User: The target is acyl carrier protein from Micrococcales.

Target sequence: MIDDATLRTILSTHLPEADAAERALADPEASLFELGLDSIATFALLDDLAAAGVQAEFTELIARPTVSFLREASQR

Starting nanobody sequence: QLQLVESGGGLVQAGGSLRLSCTASGSTDFQGWFRQGPGKEREFVAVIIIGDGATYYVDSVKGRFTISRDNAKNTLYLQMNSLKSEDTAVYYCAALGLEPGSYMYWGKGTRVTVSS

Predicted structure:
């Protein structure tokens, strides 16, 4: 399971507002798109997650664009 | 506010075809289709990325469904061929708006019923 420190670093790289990663972690069901993620940033996010050992497809993230999904995917 | 209007649903026999349409009221980052069958959770069907035209499909519809877009009309299509009873669902158009912090917007859905 990915730890919150690693996940925060990855999220803060790809979300535009300084506190967006903290908001996403505090509300794991919040939509990352509402926090500023777009399609380009999503692919870059997925690359960083893969480098951290988390495998997820673009289509899966579009369906559930949330920290809850990312944590769930990290357990697979 | 981005508005999405679907059309094209109906009753069709197995093996038949339908074409769904969705017109968006504004610019989008991506558009796609989701569906919700009886007693099931909503599931992803297909998406097109507006910037590069890349398309993605759930495995169960590959080779049978084609997503496309008419950029001039701001209209998304789903051509559904070789329909099966398992394709019976309410089909929702979905889109991400272009503005940062935009919502994932959803249409009201169009019902597709595939009879045997």
């Amino acid at each position: 399971m990915i730890d919150d420190a690693t996940l925060r670093t990855i999220l803060s790289t790809h979300l535009p507002e300084a506190d967006a990663a903290e908001r996403a972690l505090a509300d794991p069901e919040a939509s990352l798109f509402e926090l500023g993620l777009d399609s380009i940033a999503t692919f870059a996010l997925l690359d960083d997650l893969a480098a951290a050992g988390v495998q997820a497809e673009f289509t899966e993230l579009i369906a559930r664009p949330t920290v809850s999904f990312l944590r769930e995917a990290s357990q697979r | 506010q981005l508005q999405l209007v679907e059309s094209g649903g109906g009753l069709v026999q197995a093996g038949g075809s339908l074409r769904l349409s969705c017109t968006a009221s504004g610019s989008t980052d991506f558009q796609g289709w989701f569906r919700q069958g009886p007693g099931k959770e909503r599931e992803f069907v297909a998406v097109i990325i507006i910037g590069d035209g890349a398309t993605y499909y759930v495995d169960s519809v590959k080779g049978r469904f084609t997503i496309s877009r008419d950029n001039a009309k701001n209209t998304l299509y789903l051509q559904m061929n070789s329909l099966k009873s398992e394709d019976t669902a309410v089909y929702y158009c979905a889109a991400l708006g272009l503005e940062p912090g935009s919502y994932m917007y959803w249409g009201k859905g169009t019902r597709v019923t595939v009879s045997s």

Every structure and outcome here reflects a prediction model's view of the interface, not a laboratory measurement.

What do F30W and A54S do in the nanobody?

Reply: The predicted effect is strongly positive, and this mutant becomes the parent. Binder Trp30 rests against target Phe33 and Ile62, just as Phe30 does, while binder position 54 has no consistent contact as either alanine or serine. Both rings suit this hydrophobic patch, but the contacts don't explain the gain or show which mutation supplies it.

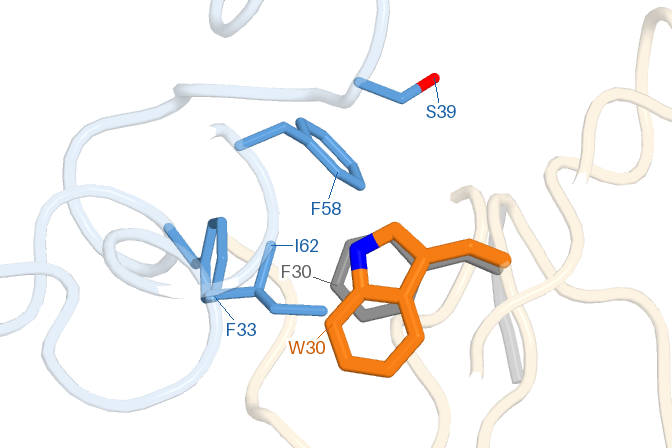
F30W beside target Phe33, Ser39, Phe58 and Ile62, with the old side chain gray, the new one orange and the target's residues blue. Throughout, dashed lines are the polar contacts of just the one model drawn; a bond that most other predictions lack is treated as absent in the text.

User: What about D29H with G101R?

Reply: This mutant is far less likely to bind, by the model, so the parent stays. In the parent, Asp29 hydrogen-bonds to both the backbone and side chain of target Ser39, and binder Gly101 only grazes target Phe33 and Glu34. The mutant cannot be placed reliably. Histidine may fail to reproduce the carboxylate's hydrogen bonds, though the two mutations aren't separated here.

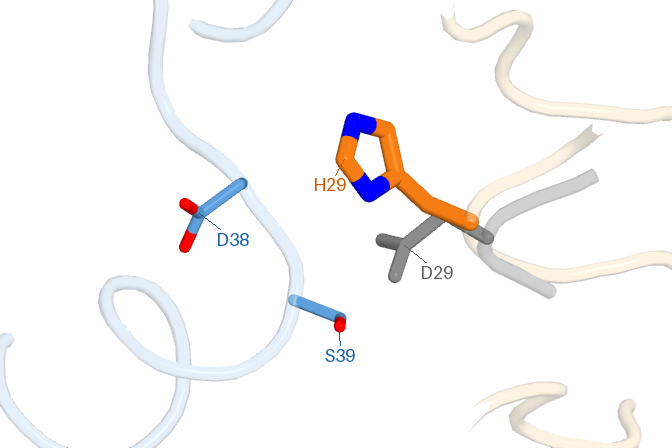
D29H near target Asp38 and Ser39.

User: How do V47M and Y56V fare?

Reply: They are predicted to be highly deleterious and are dropped. Binder Met47 keeps valine's contacts with target Phe58 and Ile62. Binder Tyr56, however, lies against target Phe43, whereas Val56 merely brushes target Thr59. Valine is probably too short to replace the aromatic ring, and the longer methionine may carry its own cost.

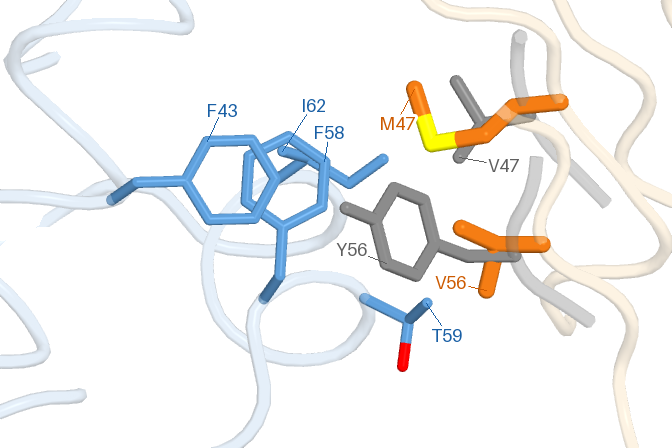
V47M and Y56V with target Phe43, Phe58, Thr59 and Ile62.

User: And W30Q together with M104L?

Reply: The pair is computed to be very unfavorable, leaving the parent in place. Binder Trp30 covers target Phe33 and Ile62, with binder Met104 meeting the same phenylalanine, but the mutant has no dependable pose. Polar glutamine is plausibly a poor partner for these nonpolar side chains, and branched leucine may not fit as flexible methionine does.

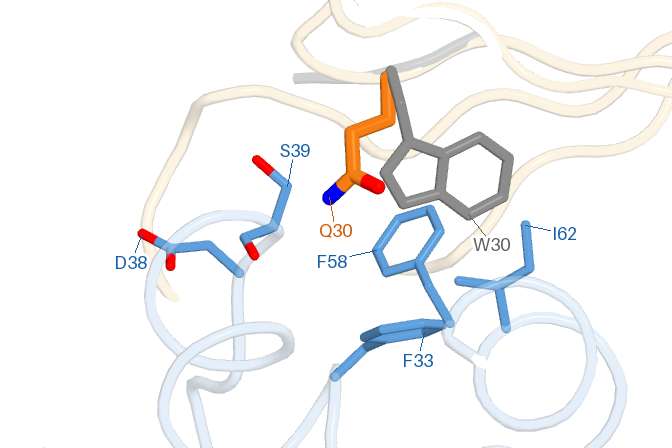
W30Q laid onto the parent's pose, with target Phe33, Asp38, Ser39, Phe58 and Ile62.

User: What happens with D29F and S102A?

Reply: The predicted effect is strongly negative, and neither is kept. The model finds no convincing arrangement for the complex. Binder Ser102 only skims target Phe33 and Glu34 in the parent, so suspicion falls mainly on D29F: a phenyl ring cannot make aspartate's hydrogen bonds to target Ser39.

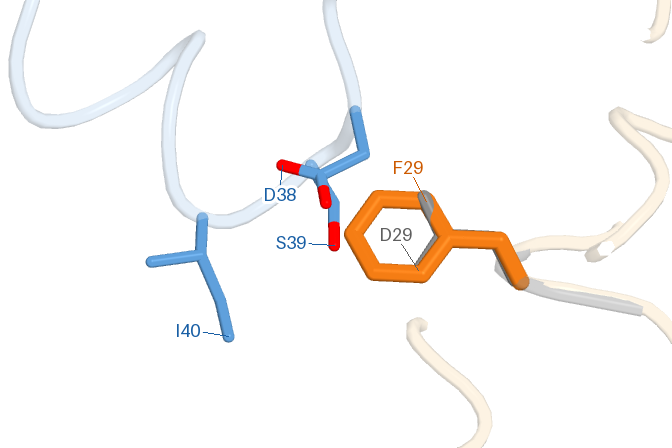
D29F superimposed on the parent's pose, near target Asp38, Ser39 and Ile40.

User: How about D29S with Y56W?

Reply: By the model, this mutant is much less likely to bind, and it is set aside. The parent uses Asp29 to hold target Ser39 and its own Tyr56 to meet target Phe43. The mutant's placement is too uncertain to read contacts from. Serine may be too short to keep the full hydrogen bonding, and tryptophan may be too bulky for the tyrosine's place.

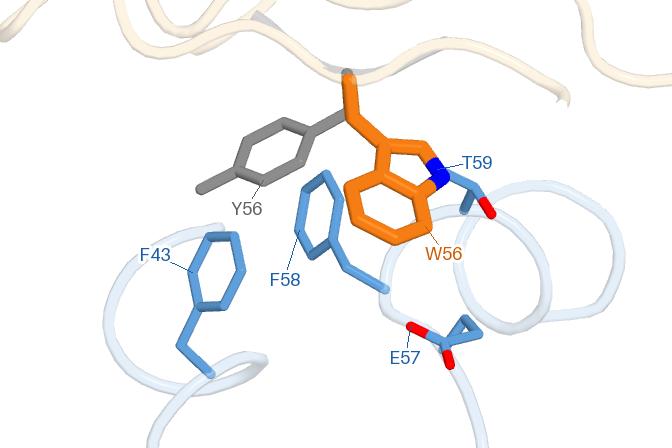
Y56W overlaid on the parent's pose, with target Phe43, Glu57, Phe58 and Thr59.

User: What do G101R and Y103P do?

Reply: They are predicted to be highly beneficial, and both pass into the new parent. Where binder Gly101 hardly reaches the target, Arg101 forms a salt bridge with target Glu17 and lies along target Glu34. Binder Pro103 keeps the tyrosine's contact with that same Glu34.

A positive side chain suits this acidic patch, and proline may steady the loop that presents it. Neither can take sole credit, and G101R also appears in the unfavorable mutant with D29H.

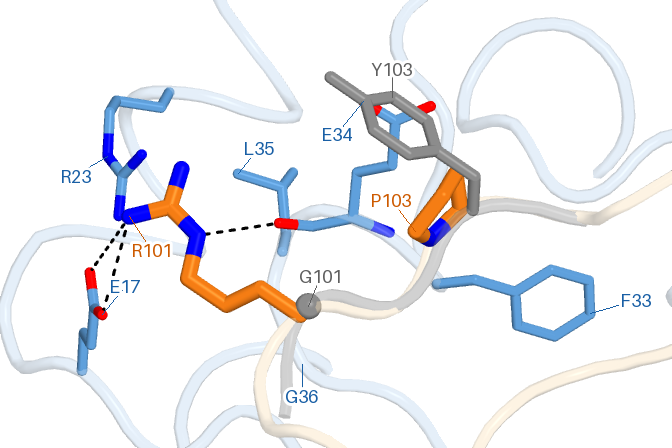
G101R and Y103P among target Glu17, Arg23, Phe33, Glu34, Leu35 and Gly36.

User: On that parent, what about D29L and V47I?

Reply: The computed result is very unfavorable, so the parent stands. No reliable pose emerges. Leucine is close to aspartate in size, but its side chain cannot hydrogen-bond to target Ser39. Isoleucine also adds bulk where binder Val47 meets target Phe58 and Ile62, which could contribute.

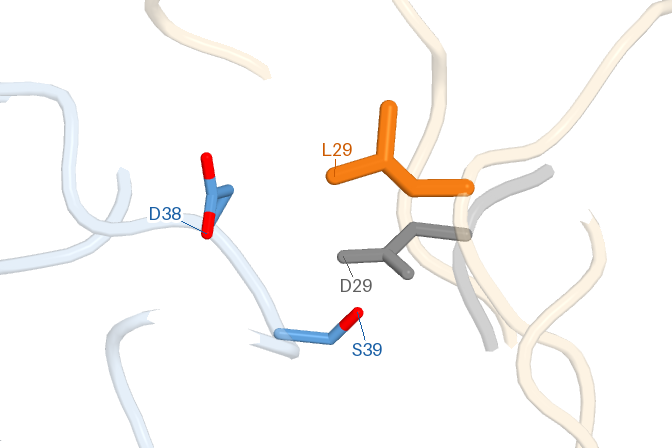
D29L beside target Asp38 and Ser39.

User: And D29N with P103K?

Reply: These are predicted to be strongly deleterious and are not carried forward. Binder Asp29 sits near the like charge of target Asp38, which asparagine might be expected to relieve, yet the model cannot settle on a complex. The amide may be a poorer partner for target Ser39, or lysine may disturb the loop where binder Pro103 meets target Glu34.

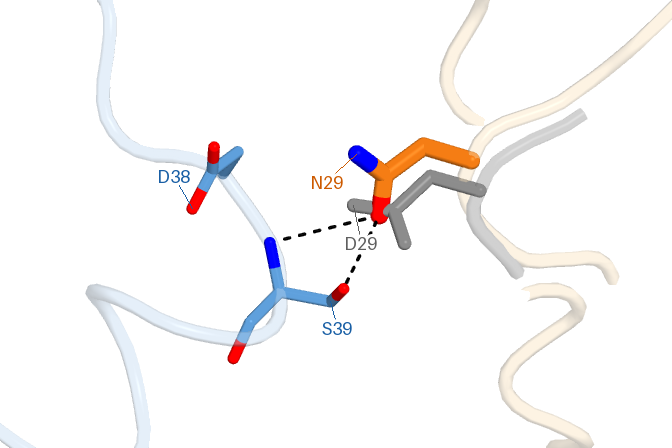
D29N with target Asp38 and Ser39.

User: What is the effect of W30A and L98E?

Reply: It is predicted to be strongly negative, and the parent is retained. The mutant has no trustworthy pose. Alanine removes the binder ring that covers target Phe33 and Ile62, a likely cause. Binder Leu98 has no lasting contact in the parent, although adding negative charge against an acidic target could also hurt.

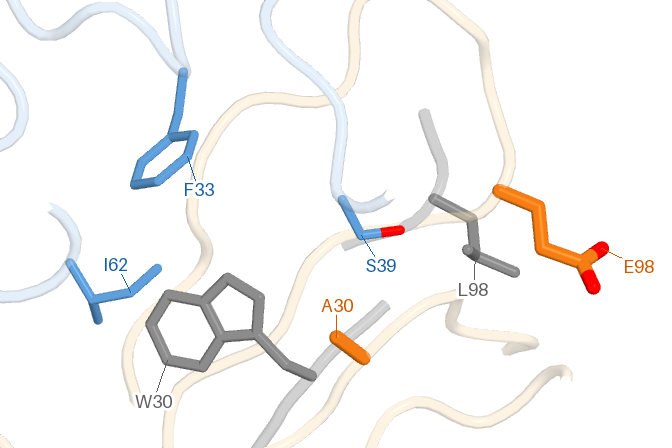
W30A and L98E, shown with target Phe33, Ser39 and Ile62.

User: What if W30A comes with P103K instead?

Reply: That mutant is also far less likely to bind, by the model, and is dropped. Its position on the target is unresolved, whereas the parent sets Trp30 against target Phe33 and Ile62, and Pro103 against target Glu34. Both alanine mutants point toward a need for a large side chain at binder position 30, but each has a second mutation.

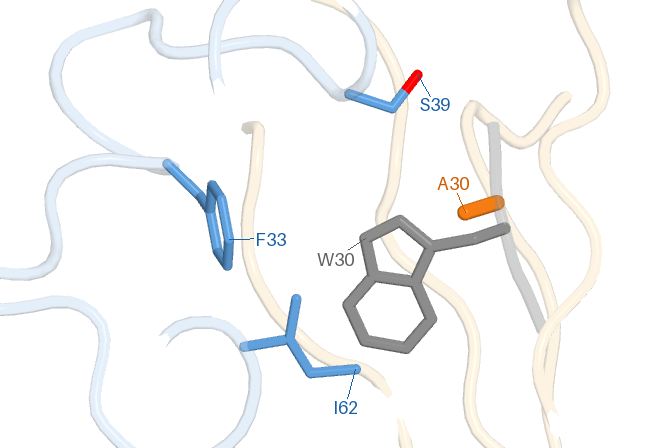
W30A next to target Phe33, Ser39 and Ile62.

User: How do D29S and R101H compare with the parent?

Reply: They are computed to be unfavorable, so neither stays. Binder Ser29 still hydrogen-bonds to the side chain of target Ser39, but loses the backbone bond and the close packing. Binder His101 trades the salt bridge for a hydrogen bond to target Glu17, and it both touches target Glu34 and Gly36 and bonds to their backbones. Since histidine remains well engaged, the loss may come mostly from D29S, even though that removes the like charge near target Asp38.

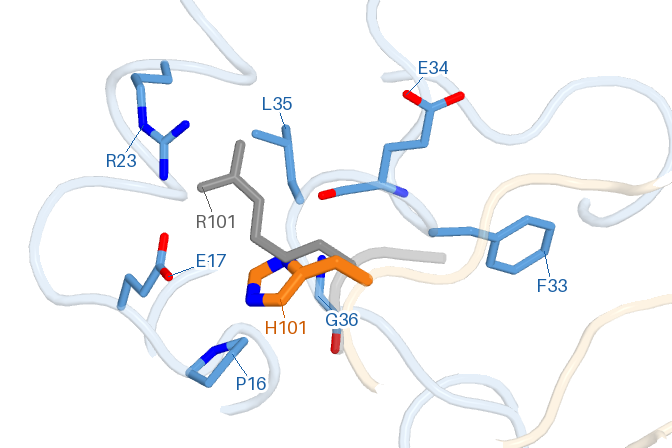
R101H with target residues including Glu17, Glu34 and Gly36.

User: What about R101G with S102N?

Reply: The predicted effect is large and negative, and the parent holds. Binder Gly101 gives up the salt bridge to target Glu17 and only brushes the target from Phe33 to Gly36. Binder Asn102 gains contact with target Gly36, but binder Pro103 comes away from target Glu34. Elsewhere, target Ala63 meets binder Phe44 in place of Phe34. This suggests a shifted interface whose new contacts don't make up for the lost ones.

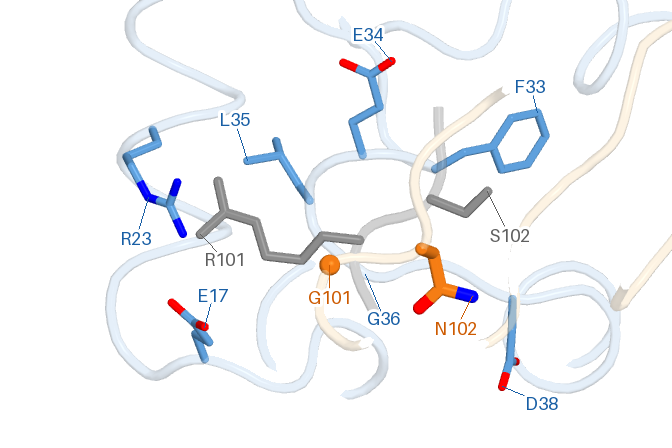
R101G and S102N with target residues including Glu17, Phe33, Glu34 and Gly36.

User: What do W30F and R101N do?

Reply: This mutant is more likely to bind, by the model, and becomes the parent. Binder Phe30 keeps the contacts with target Phe33 and Ile62. Binder Asn101 replaces the salt bridge with hydrogen bonds to target Glu17 and the backbone of target Glu34, while still resting on the latter. Binder Leu96 now also reaches target Asp38, and binder Met104 reaches target Ile62.

The smaller side chains may let the surfaces settle closer. Their shares can't be separated, but neither tryptophan at 30 nor a positive charge at 101 appears essential.

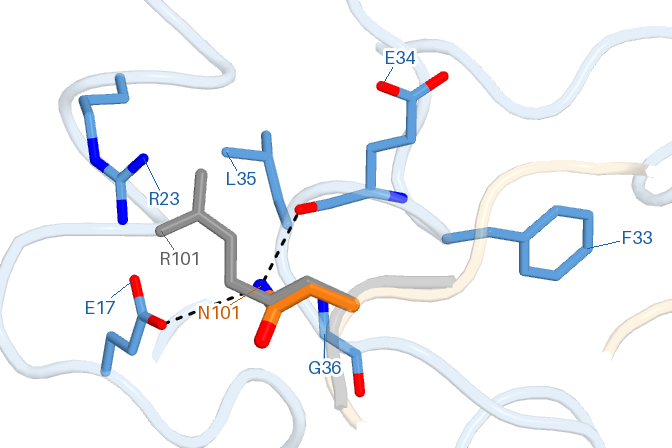
R101N among target Glu17, Arg23, Phe33, Glu34, Leu35 and Gly36.

User: How does that parent respond to L96I and P103K?

Reply: The pair is predicted to be highly deleterious and is discarded. Binder Ile96 keeps target Phe33 but loses target Asp38, and binder Lys103 only grazes target Phe33 and Glu34, forming no salt bridge. Binder Asp29 and Ile49 no longer pack against target Ser39, and binder Asn101 loses its bond to the target backbone. New contacts with target Pro16, Ser39 and Ala63 apparently don't compensate. A change in loop shape could explain such widespread effects.

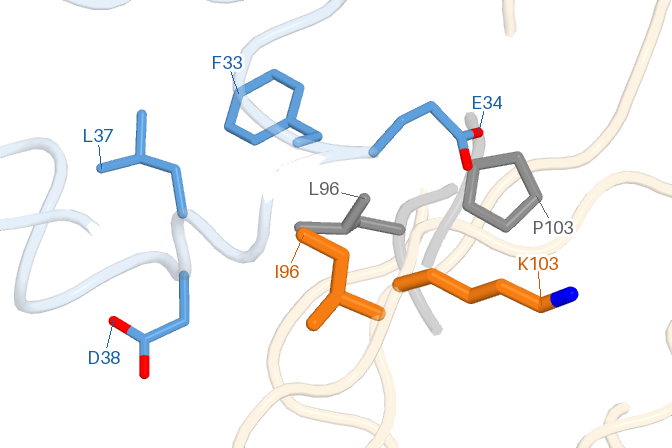
L96I and P103K beside target Phe33, Glu34, Leu37 and Asp38.

User: And F30L with N101G?

Reply: The predicted effect is negative, so the parent is unchanged. Binder Leu30 leaves target Phe33 and Ile62 and makes only glancing contact with target Ser39 and Phe58. Binder Gly101 loses the hydrogen bonds to target Glu17 and Glu34. Binder Tyr56, Leu96 and Met104 also part from target Thr59, Asp38 and Ile62, respectively. Both the missing ring and the missing amide probably matter.

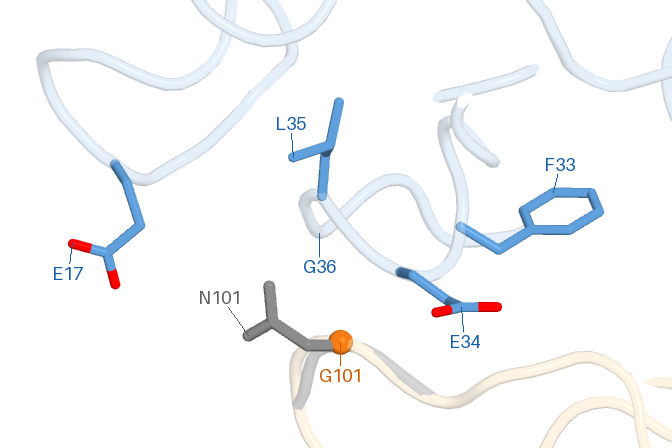
N101G with target Glu17, Phe33, Glu34, Leu35 and Gly36.

User: What if N101G is paired with L98P?

Reply: That combination is computed to be unfavorable and is not adopted. Binder position 98 has no regular contact as leucine or proline. Binder Gly101 again lacks the hydrogen bonds to target Glu17 and Glu34, and binder Leu96 again loses target Asp38. The repeated pattern supports a role for the asparagine side chain, although proline could alter the loop without touching the target.

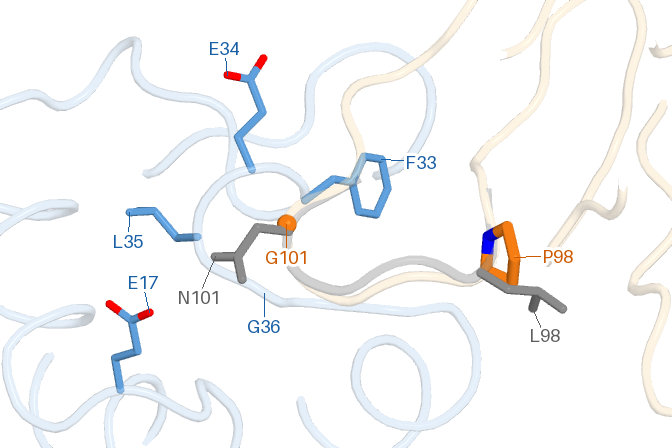
N101G and L98P, shown with target Glu17, Phe33, Glu34, Leu35 and Gly36.

User: What happens with D29K and F30M?

Reply: The model makes this mutant much less likely to bind, and the parent remains. No credible pose is found. Lysine might seem a match for target Asp38, but it cannot accept hydrogen bonds from target Ser39 as aspartate can. Methionine stays hydrophobic but lacks the flat ring that binder Phe30 offers target Phe33 and Ile62. Either change could be responsible.

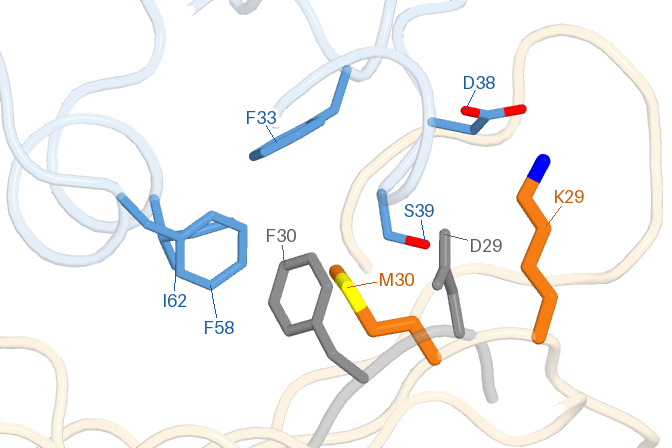
F30M and D29K near target Phe33, Asp38, Ser39, Phe58 and Ile62.

User: How about L96I with P103D?

Reply: These are predicted to be strongly deleterious, and neither is kept. Binder Ile96 again holds target Phe33 but loses target Asp38. Binder Asp103 gains a hydrogen bond to target Ser31 and still touches target Glu34, which now puts two negative charges together. Repulsion, lost proline rigidity or isoleucine's different branching may outweigh the new bond.

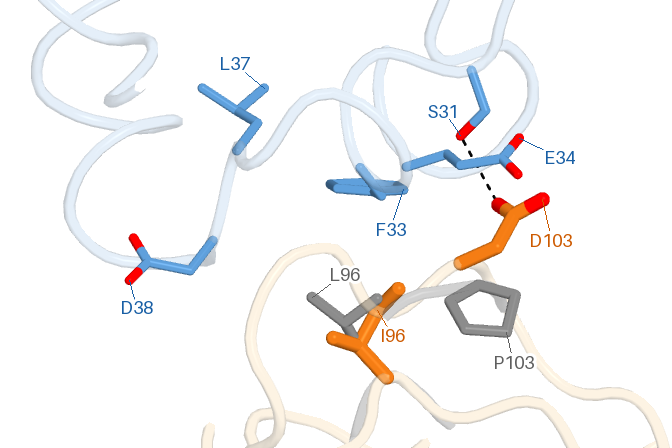
P103D and L96I with target Ser31, Phe33, Glu34, Leu37 and Asp38.

User: Which design ranks best overall?

Reply: It is the parent produced by W30F and R101N: QLQLVESGGGLVQAGGSLRLSCTASGSTDFQGWFRQGPGKEREFVAVIIIGDGSTYYVDSVKGRFTISRDNAKNTLYLQMNSLKSEDTAVYYCAALGLEPNSPMYWGKGTRVTVSS

Relative to the start, it carries A54S, G101N and Y103P. By the model it is far more likely to bind, and its interface is predicted with confidence.

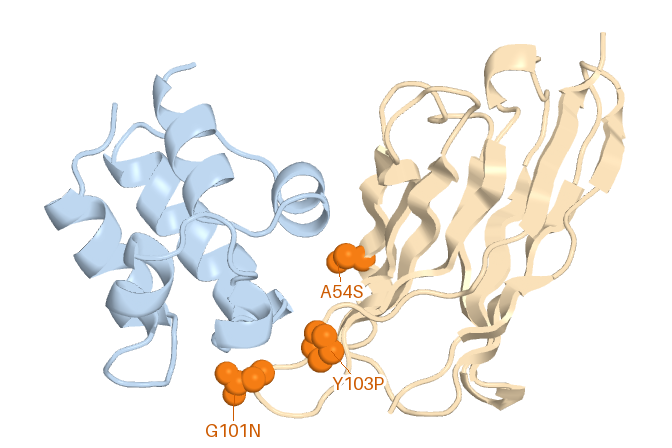
The whole final complex, with the target pale blue, the binder pale orange and the side chains that differ from the start as orange spheres.

User: What does this target want from a binder?

Reply: The predictions favor a hydrophobic center with polar anchors beside it. An aromatic ring at binder position 30 covers target Phe33 and Ile62, supported by binder Leu96 and Met104. Binder Phe34, Phe44, Val47, Ile49 and Tyr56 cover the target surface around Phe43, Phe58, Thr59, Ile62 and Ala63.

The favored anchors are binder Asp29, hydrogen-bonded to target Ser39, and a hydrogen-bond donor at binder position 101, such as asparagine or arginine, facing target Glu17 and Glu34. Binder Pro103 sits alongside, against that same Glu34.

On the binder, the predictions disfavor replacing Asp29 or Tyr56, removing the ring at 30, isoleucine at 96, glycine at 101 and a charge at 103. Because the mutations all come in pairs, each of these single-position preferences is an inference.